The target is 2-amino-4-hydroxy-6-hydroxymethyldihydropteridine diphosphokinase from Anaerolineae.

Target sequence: MENNRAILLLGSNIQREKNIRSALDFFQQNTQILRRSAVWETEAVGSSGPNFLNVALEIATDLEISAIKSELVQPIENRLGRVRTADKNAPRTIDVDLIIFNNRVLDEGLWTKAFMALPIAELLPALPHPRTALPLSEVASQLKSSAFAEPFEFV

Starting nanobody (VHH), numbered sequentially along the chain: QVQLVESGGGLVQAGGSLRLSCAASGFTVSTNAMWWYRQAPGKEREWVAAIDSSAGWTWYADSVKGRFTISRDNAKNTVYLQMNSLKPEDTAVYYCNVYIMRGGLPAPSYWGQGTQVTVSA

Modelled complex:
Amino acid sequence: MENNRAILLLGSNIQREKNIRSALDFFQQNTQILRRSAVWETEAVGSSGPNFLNVALEIATDLEISAIKSELVQPIENRLGRVRTADKNAPRTIDVDLIIFNNRVLDEGLWTKAFMALPIAELLPALPHPRTALPLSEVASQLKSSAFAEPFEFV
Amino acid sequence: QVQLVESGGGLVQAGGSLRLSCAASGFTVSTNAMWWYRQAPGKEREWVAAIDSSAGWTWYADSVKGRFTISRDNAKNTVYLQMNSLKPEDTAVYYCNVYIMRGGLPAPSYWGQGTQVTVSA
Repeated sequence: MENNRAILLLGSNIQREKNIRSALDFFQQNTQILRRSAVWETEAVGSSGPNFLNVALEIATDLEISAIKSELVQPIENRLGRVRTADKNAPRTIDVDLIIFNNRVLDEGLWTKAFMALPIAELLPALPHPRTALPLSEVASQLKSSAFAEPFEFV
Repeated sequence: QVQLVESGGGLVQAGGSLRLSCAASGFTVSTNAMWWYRQAPGKEREWVAAIDSSAGWTWYADSVKGRFTISRDNAKNTVYLQMNSLKPEDTAVYYCNVYIMRGGLPAPSYWGQGTQVTVSA
């Protein structure tokens, strides 16, 4: 009986299939996954890093925002050796971001970044932009036309 | 072929309630996001409510939050709009809409014929 729904975005650009699979296994074991997007290959922002794999998860949980971060996000990032450096473009073993909690969008990059919009639009295509009411599916389609983002065959 | 048929409109006094239905054919409501829009005389069509493919996520325009509820019945392939505490400014033709993605490309949105809601003071 979970009272909250959340959308998480996973990303990796080093050993990326292995690290995405490890993160997915962790969430499967530690929370209720309701749905998952396709895995997307996307170009790194800032041009110097390897391409990312991204996947969105919809989870059901009794955890609130801070507990999601401390009990789900931080442990898997620590397990996979996430290192935060001054180089924002450094390779990343795993990034896990909480994007949506219930009806609250927590990261406005959802509306401007293809790597975030495309996987999340597969789960929440009708989510309206807060100012324009444009659905996320249409926002994601527009962003795809100006960035490298393609579905990735993930087994 | 995709078809949407709205019903349930009518004349109601302010403070009253109505339930609109949108019967769908040619696609499955359980796998597509669905919207309600409305258009008052002399105004542009405006978004009212949306429900995702899973029904676990719903969204509402600020003007209707707390008064309107979108829902669906997958067995009847039908989407509903429960409208409570109606106000004269809710007077409009109400349309349901679906946006179907095909092959990763946007498809045209599909609209019903609309159903009239008139709220008297």

All structures and binding outcomes described here were computed predictions, and none was measured.

## Trial 1: Ser53Asp

Ser53Asp, in the binder's CDR2, gave a far poorer predicted binder than the starting design. The serine had formed a hydrogen bond with Arg35, on a strand of the target. Aspartate might have been expected to turn that into a salt bridge, but the variant had no reliable binding pose, so its contacts could not be read. The target's Glu122 also lay nearby, and one possible explanation is that a carboxylate was unwelcome there despite the arginine. The starting design remained the running best.

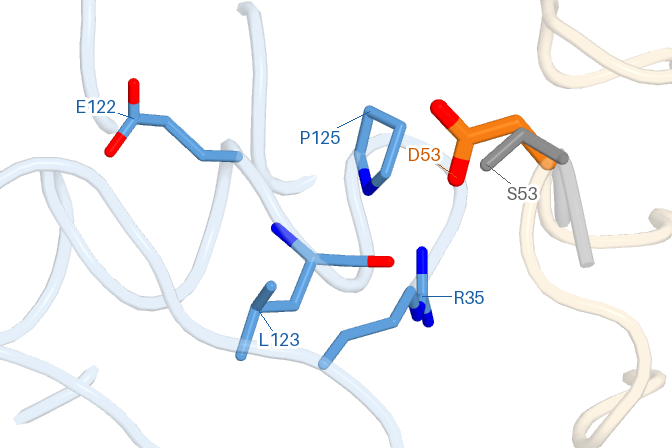
Ser53Asp laid onto the starting design's pose near target Arg35, Glu122, Leu123 and Pro125, with the old side chain gray, the new one orange and target residues blue. Dashes in these pictures mark polar contacts in a single prediction; the text counts only contacts that most of the models share.

## Trial 2: Ser53Leu

With Ser53Leu at the same position, the modelled interaction got stronger. Leucine gave up the serine's hydrogen bond to target Arg35 and rested against Pro125, in a target loop. A proline ring offers a nonpolar face that suits an aliphatic side chain, and covering it was probably worth more than the polar contact it replaced. This variant became the running best.

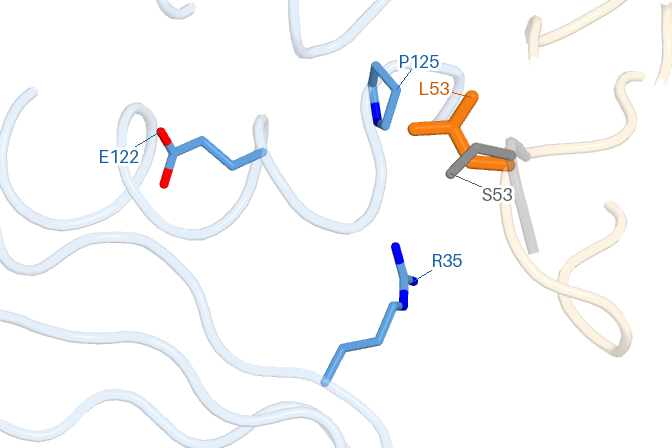
Ser53Leu, shown with target Arg35, Glu122 and Pro125.

## Trial 3: Leu53Arg

The predicted effect of Leu53Arg was negative. The contact with target Pro125 disappeared, and the new positive charge sat close to the like charge of target Arg35. Both lost packing and repulsion could have contributed. Taken with the aspartate result, this suggested that position 53, lying near target residues of both signs, was better served by an uncharged side chain. Leu53 was kept.

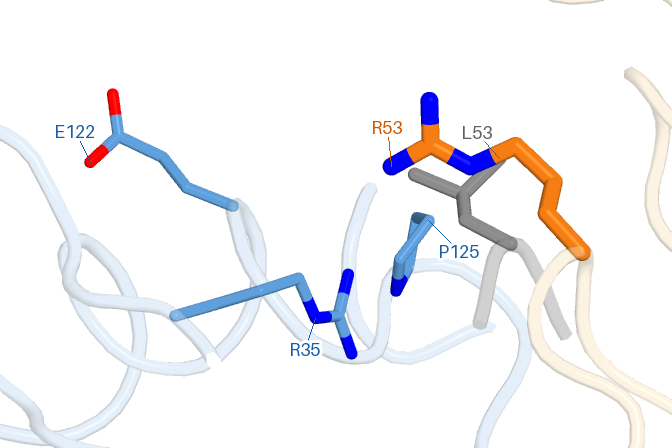
Leu53Arg beside Arg35, Glu122 and Pro125 of the target.

## Trial 4: Ser54Ile

Ser54Ile, at the next position in CDR2, was predicted to be harmful. The serine had only grazed target Arg35 and Glu58, and the isoleucine made no lasting contact with the target.

Other parts of the interface shifted. The binder's Trp57 lost target Ile7 and picked up Asn103, while binder Ala33 reached target Pro125 and binder Leu105 reached target Lys144. These exchanges did not clearly account for the outcome. A bulky, beta-branched residue may have constrained the loop while finding no nonpolar partner of its own. The running best kept Ser54.

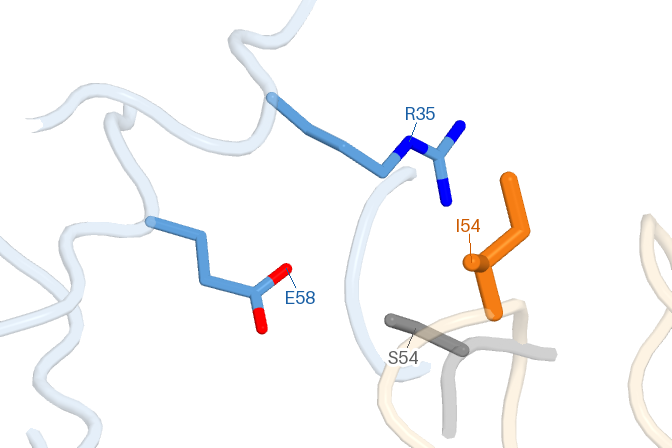
Ser54Ile with target residues Arg35 and Glu58.

## Trial 5: Thr58Ser

Thr58Ser, also in the binder's CDR2, was predicted to be harmless, though no better than the running best. The threonine had been in marginal contact with target Asn103, and the serine had no consistent partner. The mutation removed a methyl group and kept the hydroxyl, and that methyl apparently contributed little. The change was not carried forward.

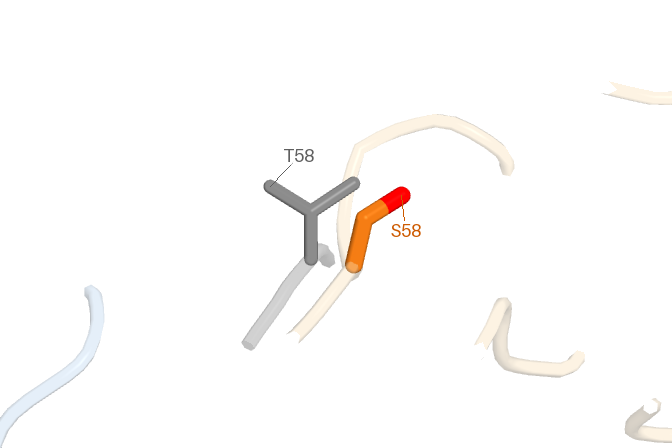
Thr58Ser, with no target residue near enough to be drawn.

## Trial 6: Tyr99Trp

Tyr99Trp, in the binder's CDR3, left the modelled interaction about as strong as before. The tyrosine had made no persistent contact with the target, and the larger indole ring just brushed Glu138 on a target helix. A glancing approach to a charged side chain buries little nonpolar surface, which may explain why the extra size earned nothing. Tyr99 stayed.

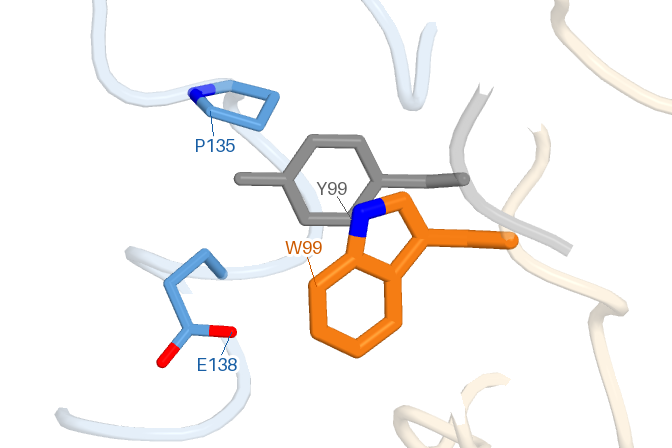
Tyr99Trp near target Pro135 and Glu138.

## Trial 7: Thr58Tyr

The predicted effect of Thr58Tyr was neutral. In place of the threonine's faint contact with target Asn103, the binder's residue 58 made a hydrogen bond to it through the backbone. Such a bond needs no particular side chain and may do little more than replace one to water. Serine, threonine and tyrosine all fared about equally, so the side chain here seemed to matter little. The running best retained Thr58.

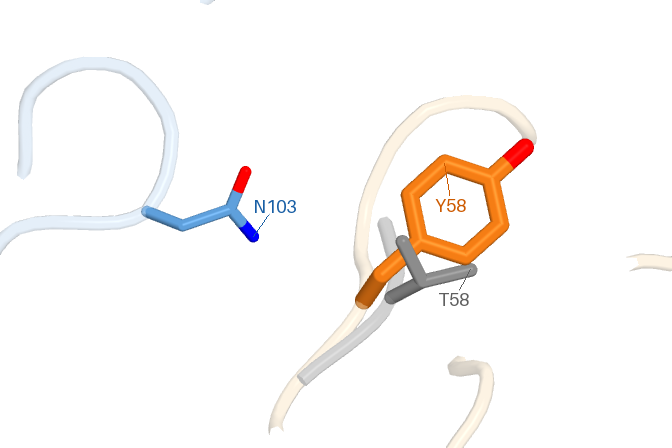
Thr58Tyr and the target's Asn103.

## Trial 8: Ser54Glu

Ser54Glu was predicted to be very harmful. The serine had sat lightly against target Arg35 and Glu58, whereas the glutamate variant could not be placed on the target with confidence. Repulsion from target Glu58 was a plausible cause, and the neighbouring arginine apparently offered no rescue. Since uncharged isoleucine had also done poorly, limited tolerance for a larger side chain may have been the common problem, with negative charge adding to it. The mutation was discarded.

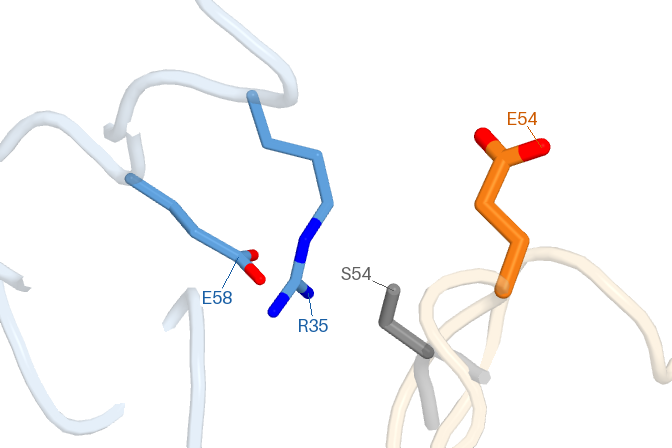
Ser54Glu alongside target Arg35 and Glu58.

## Trial 9: Asp52Ile

Asp52Ile, in CDR2, made the modelled interaction much weaker. The binder's aspartate had nestled against target Leu124, Pro125 and Ala126 and formed hydrogen bonds to the backbone of Ala126 and Leu127. With isoleucine, no dependable pose was found.

The side chains of this target loop are nonpolar, which might seem to invite isoleucine. Its backbone amides, however, need hydrogen-bond acceptors when a binder shuts out water. A carboxylate can supply them and a hydrocarbon cannot, which probably explained the loss. Asp52 was retained.

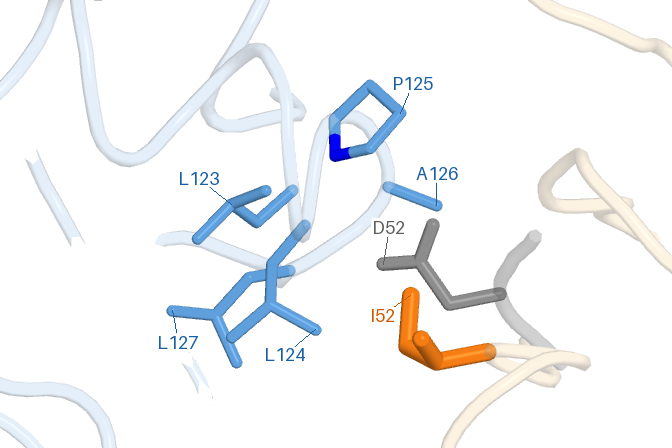
Asp52Ile against the target stretch of Leu123, Leu124, Pro125, Ala126 and Leu127.

## Trial 10: Ala107Gly

Ala107Gly, in CDR3, produced a far better predicted binder. Neither the alanine nor the glycine was in steady contact with the target, and the gains appeared at other CDR3 residues. Binder Met101 now packed against target Pro125, while binder Leu105 and Pro106 met Lys144 and Ser137, respectively, on a target helix.

Glycine permits backbone angles that are unfavorable for alanine, and it takes up less room. Either property could have let the loop settle more closely onto the target, so the benefit appeared to be indirect. The design with Leu53 and Gly107 became the running best.

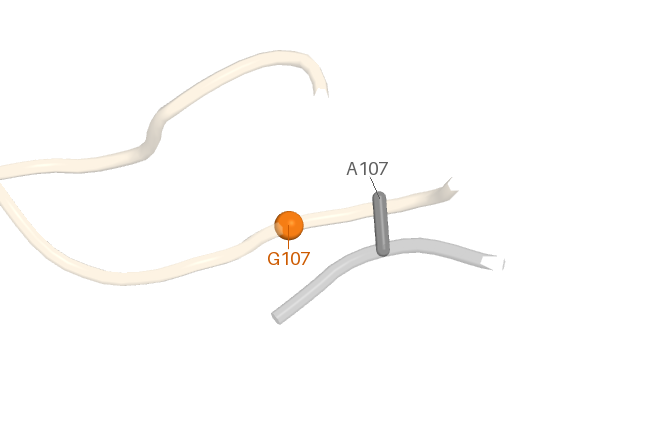
Ala107Gly, with no target residue close enough to appear.

## Trial 11: Asp52Ser

The predicted effect of Asp52Ser was strongly negative. In the running best, the binder's aspartate still lay against target Leu124, Pro125 and Ala126 and bonded to the backbone of Ala126 and Leu127. The serine variant yielded no trustworthy pose. Serine can form hydrogen bonds, but it is shorter, uncharged and has only one side-chain oxygen. Polarity alone was evidently insufficient, and the site seemed to need the reach and geometry of the carboxylate. Asp52 stayed in place.

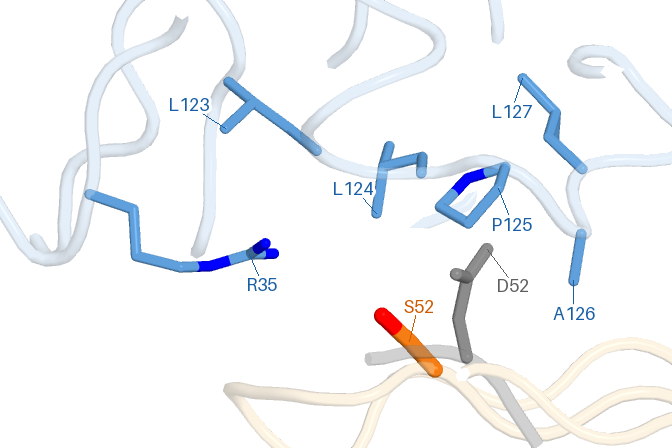
Asp52Ser with target Arg35 and the stretch from Leu123 to Leu127.

## Trial 12: Asp52Ile

Asp52Ile, this time in the design carrying Gly107, again gave a much poorer predicted binder. The mutation removed the group that bonded to the backbone of target Ala126 and Leu127, and once more the complex could not be modelled with confidence. The additional CDR3 contacts did not compensate, which supported the view of binder Asp52 as an anchor for the whole arrangement. The running best was unchanged.

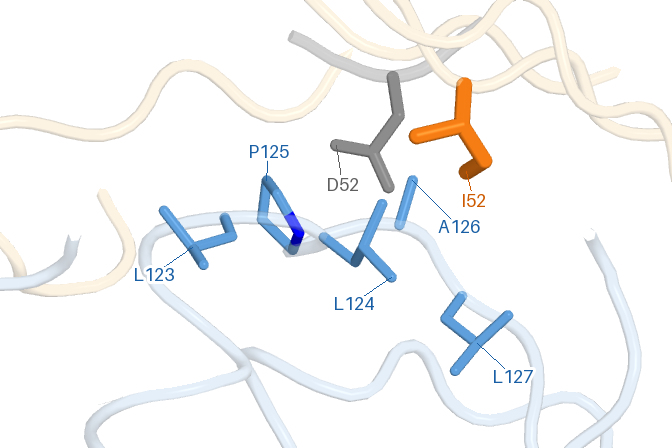
Asp52Ile in the Gly107 design, shown with target residues Leu123 to Leu127.

## Trial 13: Ser54Gly

Ser54Gly was predicted to be helpful. In the running best, the binder's Ser54 had formed a hydrogen bond with target Arg5. Glycine lost that bond and only skimmed target Arg35, but the neighbouring binder residue, Leu53, gained a backbone hydrogen bond to Arg35.

Removing the side chain may have allowed CDR2 to turn or approach the target more comfortably. That reading fitted the whole series at position 54, where glycine did better than serine, and the larger isoleucine and glutamate did worse. Gly54 joined Leu53 and Gly107 in the running best.

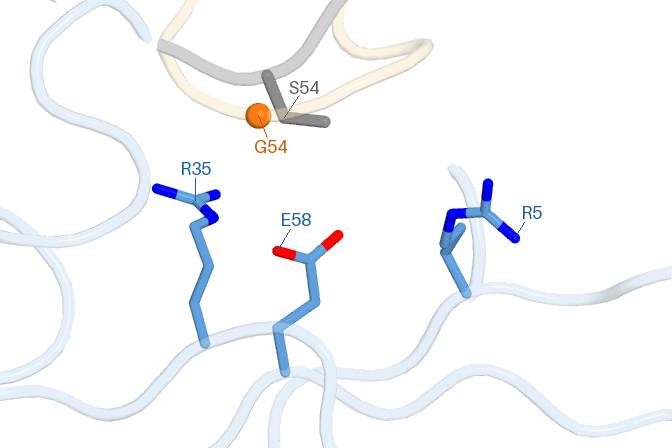
Ser54Gly among target Arg5, Arg35 and Glu58.

## Trial 14: Trp59Leu

With Trp59Leu, in CDR2, the modelled interaction became far weaker. The binder's tryptophan had spread across target Asn103, Ala126, Leu127 and Pro128. Leucine still reached Asn103, Leu127 and Pro128 but no longer touched Ala126.

The change in partners was modest for so large an effect. A broad, flat indole probably covered the loop more completely than leucine could, even where both touched the same residues. It may also have helped shield the nearby hydrogen bonds of binder Asp52 from water. Trp59 was kept.

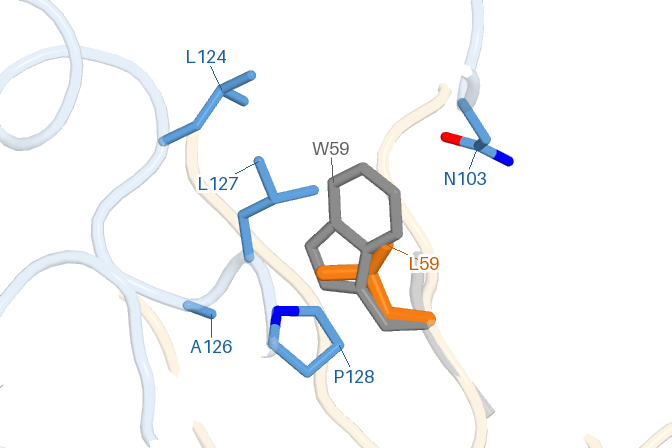
Trp59Leu with target Asn103, Leu124, Ala126, Leu127 and Pro128.

## Trial 15: Leu105Trp

Leu105Trp, in CDR3, made a poorer predicted binder. The leucine had fitted among the target's helical residues Leu118, Ala140, Ser141 and Lys144. Tryptophan kept Leu118 and Ser141 and reached target Trp40, but lost Ala140 and Lys144.

The disturbance extended along CDR3, with binder Met101 parting from target Pro125 and binder Pro106 from target Glu138 and Ser141. The indole was probably too large for the leucine's niche and displaced the loop, at a cost that the new aromatic contact did not repay. Leu105 was retained.

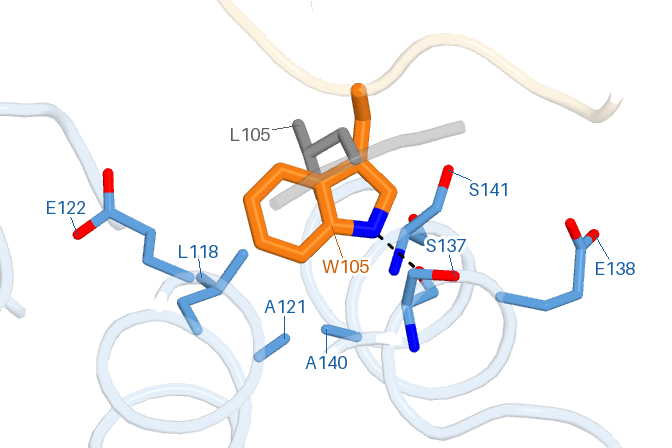
Leu105Trp with target Leu118, Ala121, Glu122, Ser137, Glu138, Ala140 and Ser141.

## The final design

The best design overall carried Ser53Leu, Ser54Gly and Ala107Gly. It was a far better predicted binder than the starting nanobody, and its interface was modelled with confidence.

Final sequence: QVQLVESGGGLVQAGGSLRLSCAASGFTVSTNAMWWYRQAPGKEREWVAAIDLGAGWTWYADSVKGRFTISRDNAKNTVYLQMNSLKPEDTAVYYCNVYIMRGGLPGPSYWGQGTQVTVSA

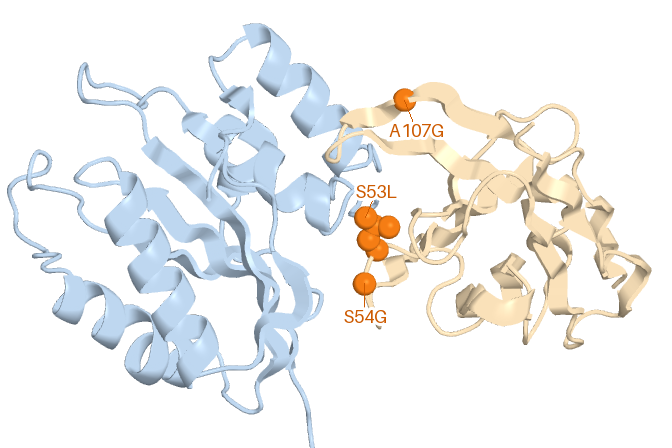
The whole final complex, with the target pale blue, the binder pale orange and the side chains that differ from the start shown as orange spheres.

## What the predictions favored

The centre of the interface was the target loop from Leu124 to Pro128. The predictions favored a binder that satisfied its backbone with aspartate at position 52 and covered its side chains with nonpolar groups, notably tryptophan at 59 and leucine at 53.

Several unmutated binder residues completed the surface, although their individual importance went untested. Trp35 met target Ala126 and Pro135, and Trp47 met target Pro128 and Ala133. Trp57 lay against target Arg5, Glu58, Ile100, Asn102 and Leu124, with a hydrogen bond to Glu58. In CDR3, Met101 bridged target Pro125 and Ser137, and Pro106 rested on the helix at Ser137, Glu138 and Ser141.

Beside that helix, the predictions favored a medium-sized aliphatic residue at binder position 105. They also favored glycine at 54 and 107, apparently because it let neighbouring residues engage the target. Positions 58 and 99 were indifferent to the substitutions tried. The changes to avoid were replacing Asp52, shrinking Trp59, putting either charge at 53, and adding bulk at 54 or 105, with glutamate at 54 predicted to be especially harmful.